Designing a minibinder against ribosomal protein bS6

A tryptophan sits on a beta strand of the target, with a run of three arginines just beyond it, so an aromatic surface and a positively charged one lie side by side. The target is small ribosomal subunit protein bS6 from a Deltaproteobacteria bacterium, and the binder is a 92-residue minibinder.

Target sequence: MIGYETTYILRADVSDEVQKTFLEKLKGIITTAGGQVIAVEDWGRRRLAYPIQKENRGYYTYLLYTGNNALVAELERNLRINEQALRFLSVKLEDDFDPATFKRRPSPNLAPTVGVTPVTPVGAPVEERKEVTHG

Starting binder sequence: GLFDENSTLKLSLYEIKRGIYAVIVEIRKKGDDYDIMYILYYNKKTKEIKALGMEDENSKKLIKAMKKYFKKNKKIDKEEMKKLLKEFFKNQ

Folding the sequences together gives this model.
């Protein structure tokens, strides 16, 4: 089973409902094709380094999943035709992907601090990817 | 530029698969509501770089600079790369 990650940027002005509906559509494409959704990370609204389609901000979402090249192509087709999607990028990870042994990178620091107290589920994996540093 | 003396840059560098590196840059600039995010993937085997969060000519310039860095350096130094990125974003 092949591992993939797809990160995509929606227009920042999309409602939470529109974002959730589109996310559920993408997850459905993965599961219908026989893939498995391993993780969904909401990276939040970010400023773009330079405008994309005259937008200065974007709403970042990260997907970690299993599938094949045809599944990734279908995901990307849906992103390409969605008028709310600004950019996306998919990366093939491993041909022998094992969710149990795969070390995920830490999520980017996106803590929404306004009125929200984070709750860490008991037993939820917080795994670091191998970090390449030499100093 | 996108980075100045009142900015902070967080660099996250990972080998997500043998020979493929993910470089995630987050910049917090004083006065901005949201952090800047830029994501770059480097494939050491093919020498290709793919990026997310910046369009067109500025992505090409950063990709070119990163290719030069990876070609010159067999070992990746996170602090050296962070310095390179800070200088790049100051001048943009």
């Amino acid at each position: 089973m092949i591992g993939y990650e797809t990160t995509y940027i929606l227009r920042a002005d999309v409602s939470d409902e529109v974002q959730k509906t589109f996310l559920e559509k993408l997850k459905g494409i993965i599961t219908t094709a026989g893939g498995q959704v391993i993780a969904v990370e909401d990276w939040g609204r970010r400023r773009l380094a330079y405008p994309i389609q005259k937008e200065n901000r974007g709403y970042y979402t990260y997907l970690l999943y299993t599938g094949n090249n045809a599944l990734v192509a279908e995901l990307e087709r849906n992103l390409r035709i969605n008028e709310q999607a600004l950019r996306f990028l998919s990366v093939k990870l491993e041909d022998d992907f094992d969710p149990a042994t795969f070390k995920r990178r830490p999520s980017p620091n996106l803590a929404p601090t306004v009125g929200v107290t984070p709750v860490t589920p008991v037993g939820a994996p917080v795994e670091e990817r191998k970090e390449v540093t030499h100093g | 530029g996108l980075f100045d003396e009142n900015s902070t840059l967080k660099l996250s560098l990972y080998e997500i698969k043998r020979g493929i590196y993910a470089v995630i840059v987050e910049i917090r600039k004083k006065g901005d509501d949201y952090d800047i995010m830029y994501i770059l993937y480097y494939n050491k085997k093919t020498k290709e770089i793919k990026a997310l969060g910046m369009e067109d000519e500025n992505s090409k310039k950063l990709i070119k600079a990163m290719k030069k860095y990876f070609k010159k350096n067999k070992k990746i130094d996170k602090e050296e790369m962070k310095k390179l990125l800070k200088e790049f974003f100051k001048n943009q």

All structures and outcomes here are predictions, with no binding experiment behind them. Each step makes one or two replacements in the parent, meaning the best binder so far, and is judged against it.

We need a binder at least as good as the parent, so does Tyr34Trp+Asp35Trp clear that bar? No, it is predicted to fall short. In this binder loop, Trp34 lies against the same four target arginines as the tyrosine did: Arg45, Arg46, Arg47 and Arg57. Trp35 keeps a backbone hydrogen bond to target Arg47 and reaches target Ala111, while the pose shifts. Removing an acid beside so much positive charge may be costly, but the two effects cannot be separated.

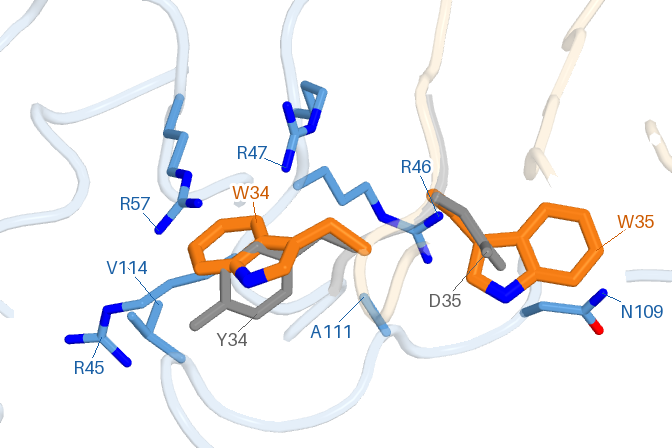
Tyr34Trp+Asp35Trp near target Arg45, Arg46, Arg47 and Arg57, with the old binder laid onto the new pose, old side chains gray, new ones orange and target residues blue. These views use one predicted model apiece and draw its polar contacts as dashes; the text counts only contacts that most of the models share.

Is binding gained or reduced with Glu26Arg? Reduced, by prediction. Glu26, on the binder's second strand, forms a salt bridge with target Arg46, rests on target Pro108 and hydrogen bonds to the backbone of target Asn109. Arginine offers only a hydrogen bond to that proline's backbone. The lost charge pairing is a likely cause.

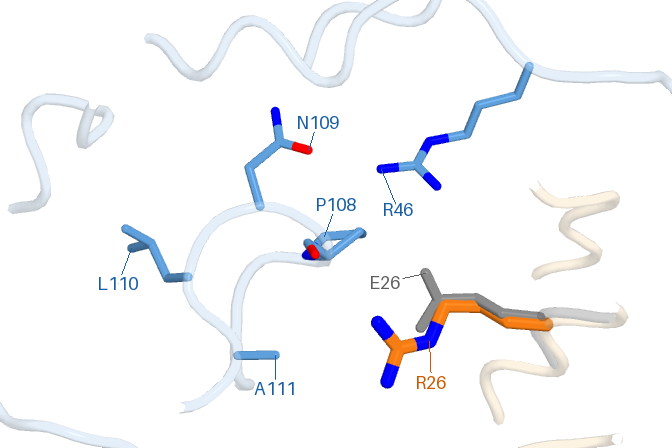
Glu26Arg beside target Arg46, Pro108 and Asn109.

Does Tyr34Trp+Met37Ala strengthen or weaken the complex? It greatly weakens the modelled complex, and no reliable pose emerges. In the parent, Met37 on the third strand nestles among target Trp43, Arg46, Tyr60 and Pro108. Alanine is probably too small to fill that space, although the accompanying loop replacement may contribute.

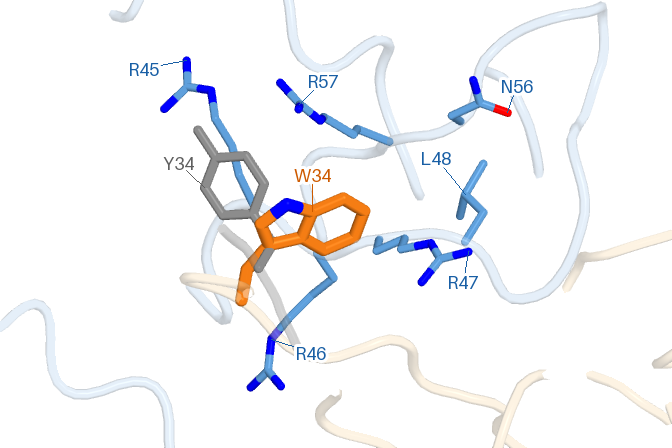
Tyr34Trp, with the variant laid onto the parent's pose, near target Arg45, Arg46, Arg47 and Arg57.

Is Glu26Ala+Met54Ile a help, a hindrance or neither? A major hindrance, the prediction says. Alanine cannot form the salt bridge to target Arg46, and a branched isoleucine may fit poorly where the binder's loop methionine lay against target Ala49 and Tyr50. The variant cannot be placed with confidence, so both explanations are inferred from the parent.

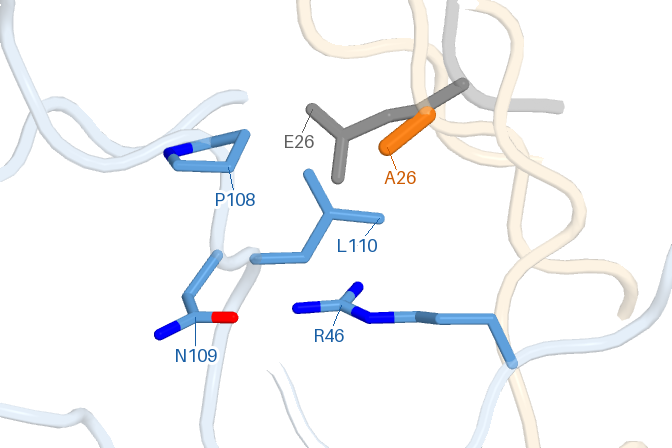
Glu26Ala with target Arg46, Pro108, Asn109 and Leu110.

Does Lys17Ala at least measure up to the parent? Yes, it is predicted to roughly match it. Lys17, on the binder's first strand, touches target Leu93 and hydrogen bonds to its backbone. Alanine keeps the touch and loses the bond, which suggests that the bond matters little. With no clear gain, the starting design remains the parent.

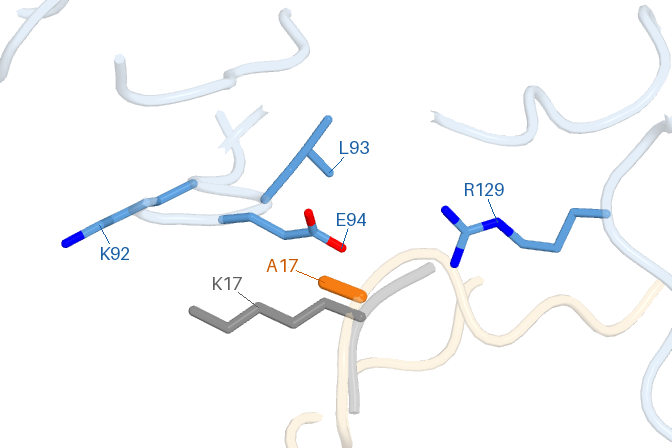
Lys17Ala near target Lys92, Leu93 and Glu94.

Is binding gained or reduced with Tyr34Trp+Ala51Ser? Predicted binding is gained, and this variant becomes the parent. In a shifted pose, binder Trp34 stays against target Arg45, Arg46 and Arg57 and trades target Arg47 for Ala12. On the binder's fourth strand, Ala51 only grazed target Leu89, whereas Ser51 hydrogen bonds through its backbone to target Arg87. Binder Lys10 and Glu26 also reach target Leu110. Tyr34Trp has already appeared in two losing pairs, so the tryptophan cannot simply take the credit.

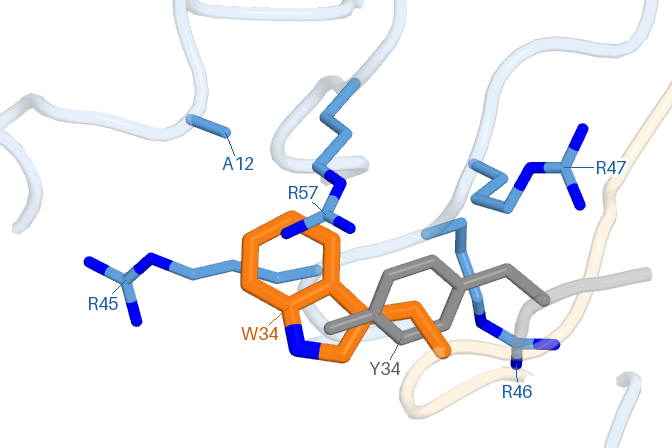
Tyr34Trp among target Ala12, Arg45, Arg46, Arg47 and Arg57.

Does Glu26Leu strengthen or weaken the complex? It is predicted to weaken it severely, leaving no dependable pose. Leucine has similar bulk to glutamate, but its side chain can neither pair with target Arg46 nor hydrogen bond to the backbone of target Asn109 and Leu110. As a lone replacement, it gives good grounds to infer that the carboxylate matters.

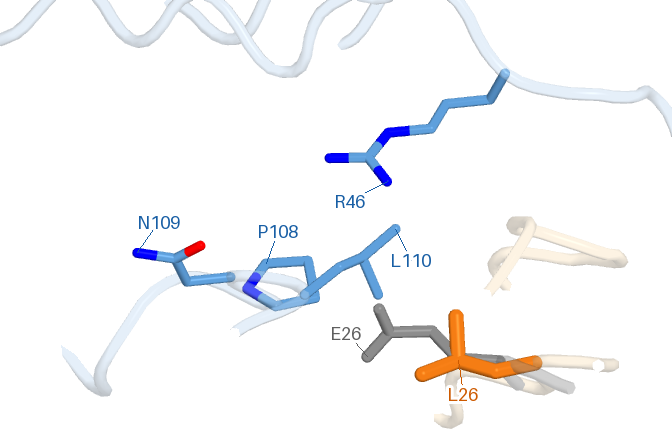
Glu26Leu with target Arg46, Pro108, Asn109 and Leu110.

What is the verdict on Ala22Arg+Lys78Arg: help, hindrance or neither? A help to computed binding, and both replacements are carried forward. Ala22, on the binder's second strand, had no lasting contact, while the longer, positive arginine forms a salt bridge with target Glu5. In the binder's second helix, Lys78 brushed target Val132, and Arg78 finds no steady partner in this model. The new bridge is the likelier explanation, though the pose moves and neither replacement is tested alone.

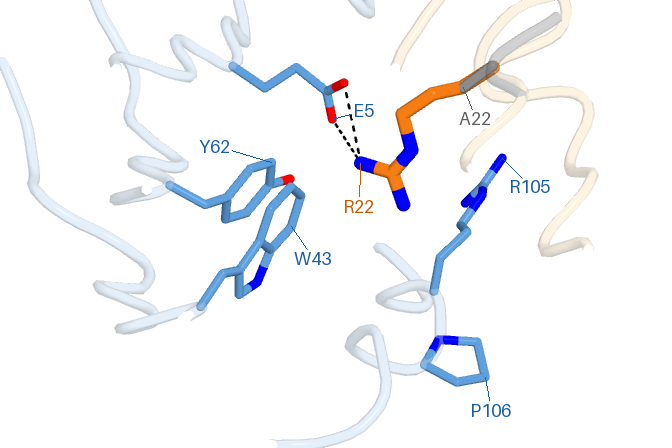
Ala22Arg near target Glu5, Trp43, Tyr62 and Arg105.

Does Leu2Lys+Lys50Arg clear the bar set by this parent? No, it falls far short in the prediction. Near the binder's amino terminus, Lys2 keeps the leucine's contact with target Ala49, hydrogen bonds to its backbone and reaches target Tyr50. On the binder's fourth strand, Arg50 stays on target Leu89 and adds a bond to the backbone of target Ser90. However, the pose shifts, pulling binder Ile24 off target Trp43 and binder Trp34 off target Arg46 and Arg57. Those losses may outweigh the new bonds.

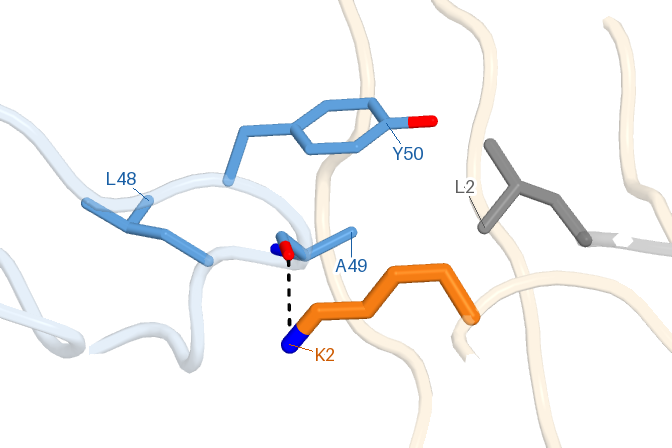
Leu2Lys near target Leu48, Ala49 and Tyr50, with the old binder laid onto the new pose.

Is binding gained or reduced with Glu26Lys+Phe89Tyr? Sharply reduced, as modelled. Binder Lys26 touches target Leu110 but puts a positive charge next to target Arg46, probably turning attraction into repulsion. In the binder's second helix, Phe89 only skimmed target Ala49 and Tyr50, and the tyrosine makes no stable contact. The charge reversal is the main suspect, in keeping with Glu26Arg.

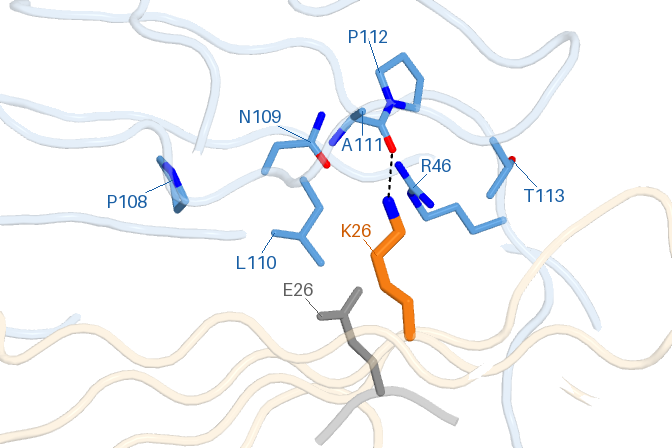
Glu26Lys beside target Arg46, Pro108 and Leu110.

Does Ser12Gln strengthen or weaken the complex? It strengthens the predicted complex and joins the parent. Serine at this position on the binder's first strand had no consistent contact. Glutamine hydrogen bonds to the backbone of target Ser107 and lies against target Pro108, with a shift in pose. Its extra length appears to bring a polar group within reach of this target loop.

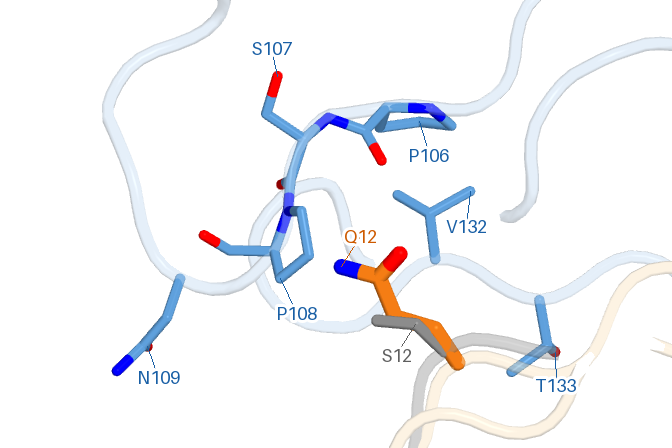
Ser12Gln near target Pro106, Ser107 and Pro108, with the old binder laid onto the new pose.

Would Tyr14Val+Glu55Ser help, hinder or do neither? It is expected to hinder binding. On the binder's first strand, Tyr14 covers target Arg105 and Pro106, while valine reaches only the arginine. In a binder loop, Glu55 forms a salt bridge with target Arg87 and a hydrogen bond with target Tyr50, and serine keeps neither. Either shortened side chain could account for the decline.

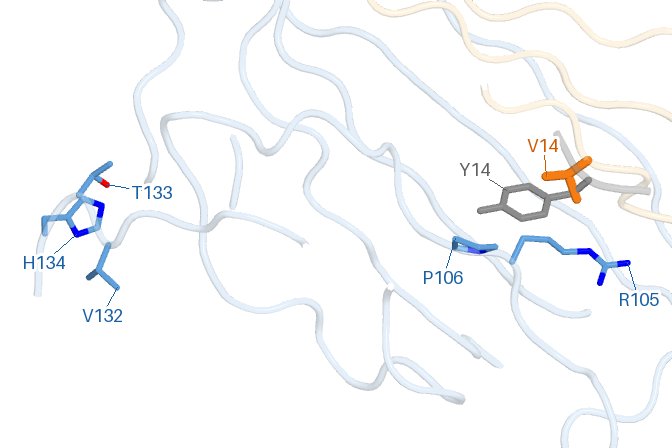
Tyr14Val beside target Arg105 and Pro106.

Is Leu13Phe+Glu26Asp at least as good as the parent? No, its computed binding falls short. Binder position 13 has no regular target contact with either side chain. Binder Asp26 retains the salt bridge to target Arg46 but no longer rests on target Pro108, and binder Gln12 loses its bond to target Ser107 as the pose moves. Length may therefore matter as well as charge, though an indirect effect of the phenylalanine is possible.

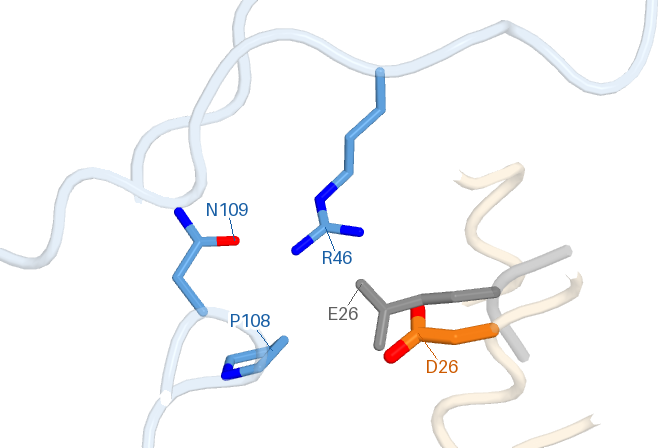
Glu26Asp with target Arg46, Pro108 and Asn109.

Is binding gained or reduced with Asp33Glu+Glu80Lys? Neither; the prediction is about the same, and the parent stays. Binder positions 33, in a loop, and 80, in the second helix, have no steady hold on the target before or after, which fits the outcome. A salt bridge appears between binder Asp32 and target Arg47 without evident benefit.

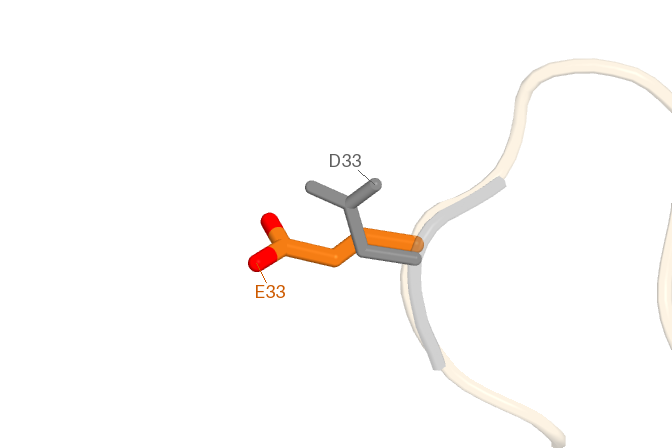
Asp33Glu, with no target residue close enough to be drawn.

Does Ile24Tyr strengthen or weaken the complex? It weakens it greatly, according to the model. Ile24, on the binder's second strand, touches both Trp43 and Pro108 of the target. Tyrosine keeps only the proline contact, and in the altered pose binder Glu55 parts from target Tyr50. The larger ring probably cannot fit where the compact isoleucine meets the tryptophan.

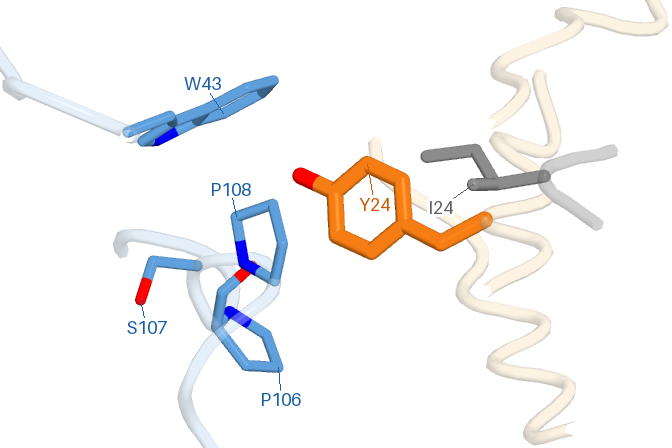
Ile24Tyr near target Trp43 and Pro108.

Is Lys17Ala+Ser59Asp a help, a hindrance or neither? Neither, really: predicted binding is about level, and the pair is not kept. Binder Ala17 again gives up the hydrogen bond to target Leu93 while still touching it. In the binder's first helix, position 59 swaps a glancing contact with target Ala49 for one with target Tyr50. The pose shifts, and gains and losses elsewhere may cancel out.

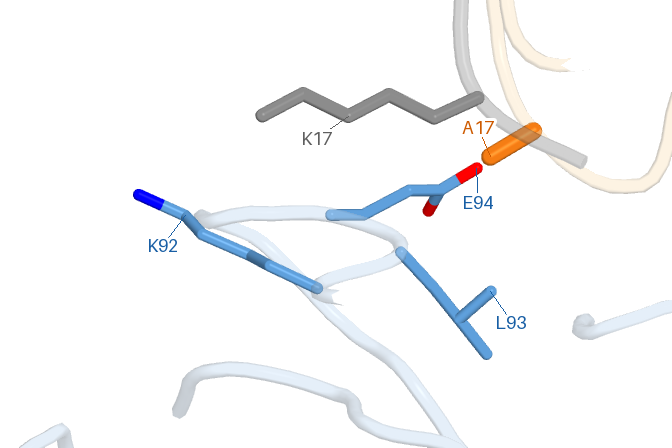
Lys17Ala beside target Lys92, Leu93 and Glu94.

The best design overall carries Ser12Gln+Ala22Arg+Tyr34Trp+Ala51Ser+Lys78Arg. It is predicted to bind far better than the starting design, and its interface is modelled with confidence. In that model, binder Arg78 forms a salt bridge with target Glu131, a contact that was not steady when the replacement first entered.

Final binder sequence: GLFDENSTLKLQLYEIKRGIYRVIVEIRKKGDDWDIMYILYYNKKTKEIKSLGMEDENSKKLIKAMKKYFKKNKKIDREEMKKLLKEFFKNQ

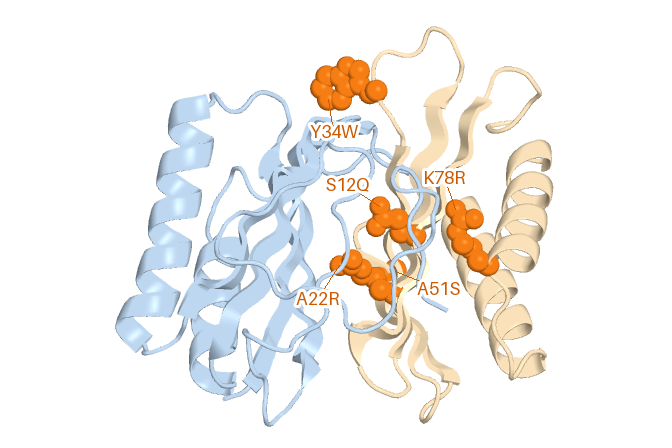
The whole final complex, with the target pale blue, the binder pale orange and the side chains that differ from the start as orange spheres.

The predictions favor a binder whose strands present a hydrophobic center to this target. Binder Ile24, Met37 and Ile39 gather around target Trp43, with a compact aliphatic side chain preferred at 24 and, less certainly, a long one at 37. Binder Leu52 lies on target Ile9, Phe88 and Leu89, and binder Tyr41 on target Leu89 and Val91, although positions 39, 41 and 52 are never varied.

Around that center, the predictions favor complementary charges and polar side chains with enough reach. The best supported are glutamate at binder position 26, facing target Arg46, and glutamine at binder position 12, reaching the target loop at Ser107 and Pro108. Paired replacements give more tentative support to binder Arg22 opposite target Glu5, binder Glu55 opposite target Arg87, binder Tyr14 over target Arg105 and Pro106, and binder Trp34 against the target's arginines when accompanied by binder Ser51.

The predictions argue against removing or reversing the charge at binder position 26, crowding position 24 with tyrosine, or gaining peripheral hydrogen bonds at the expense of packing on the target's tryptophan and its neighboring arginines.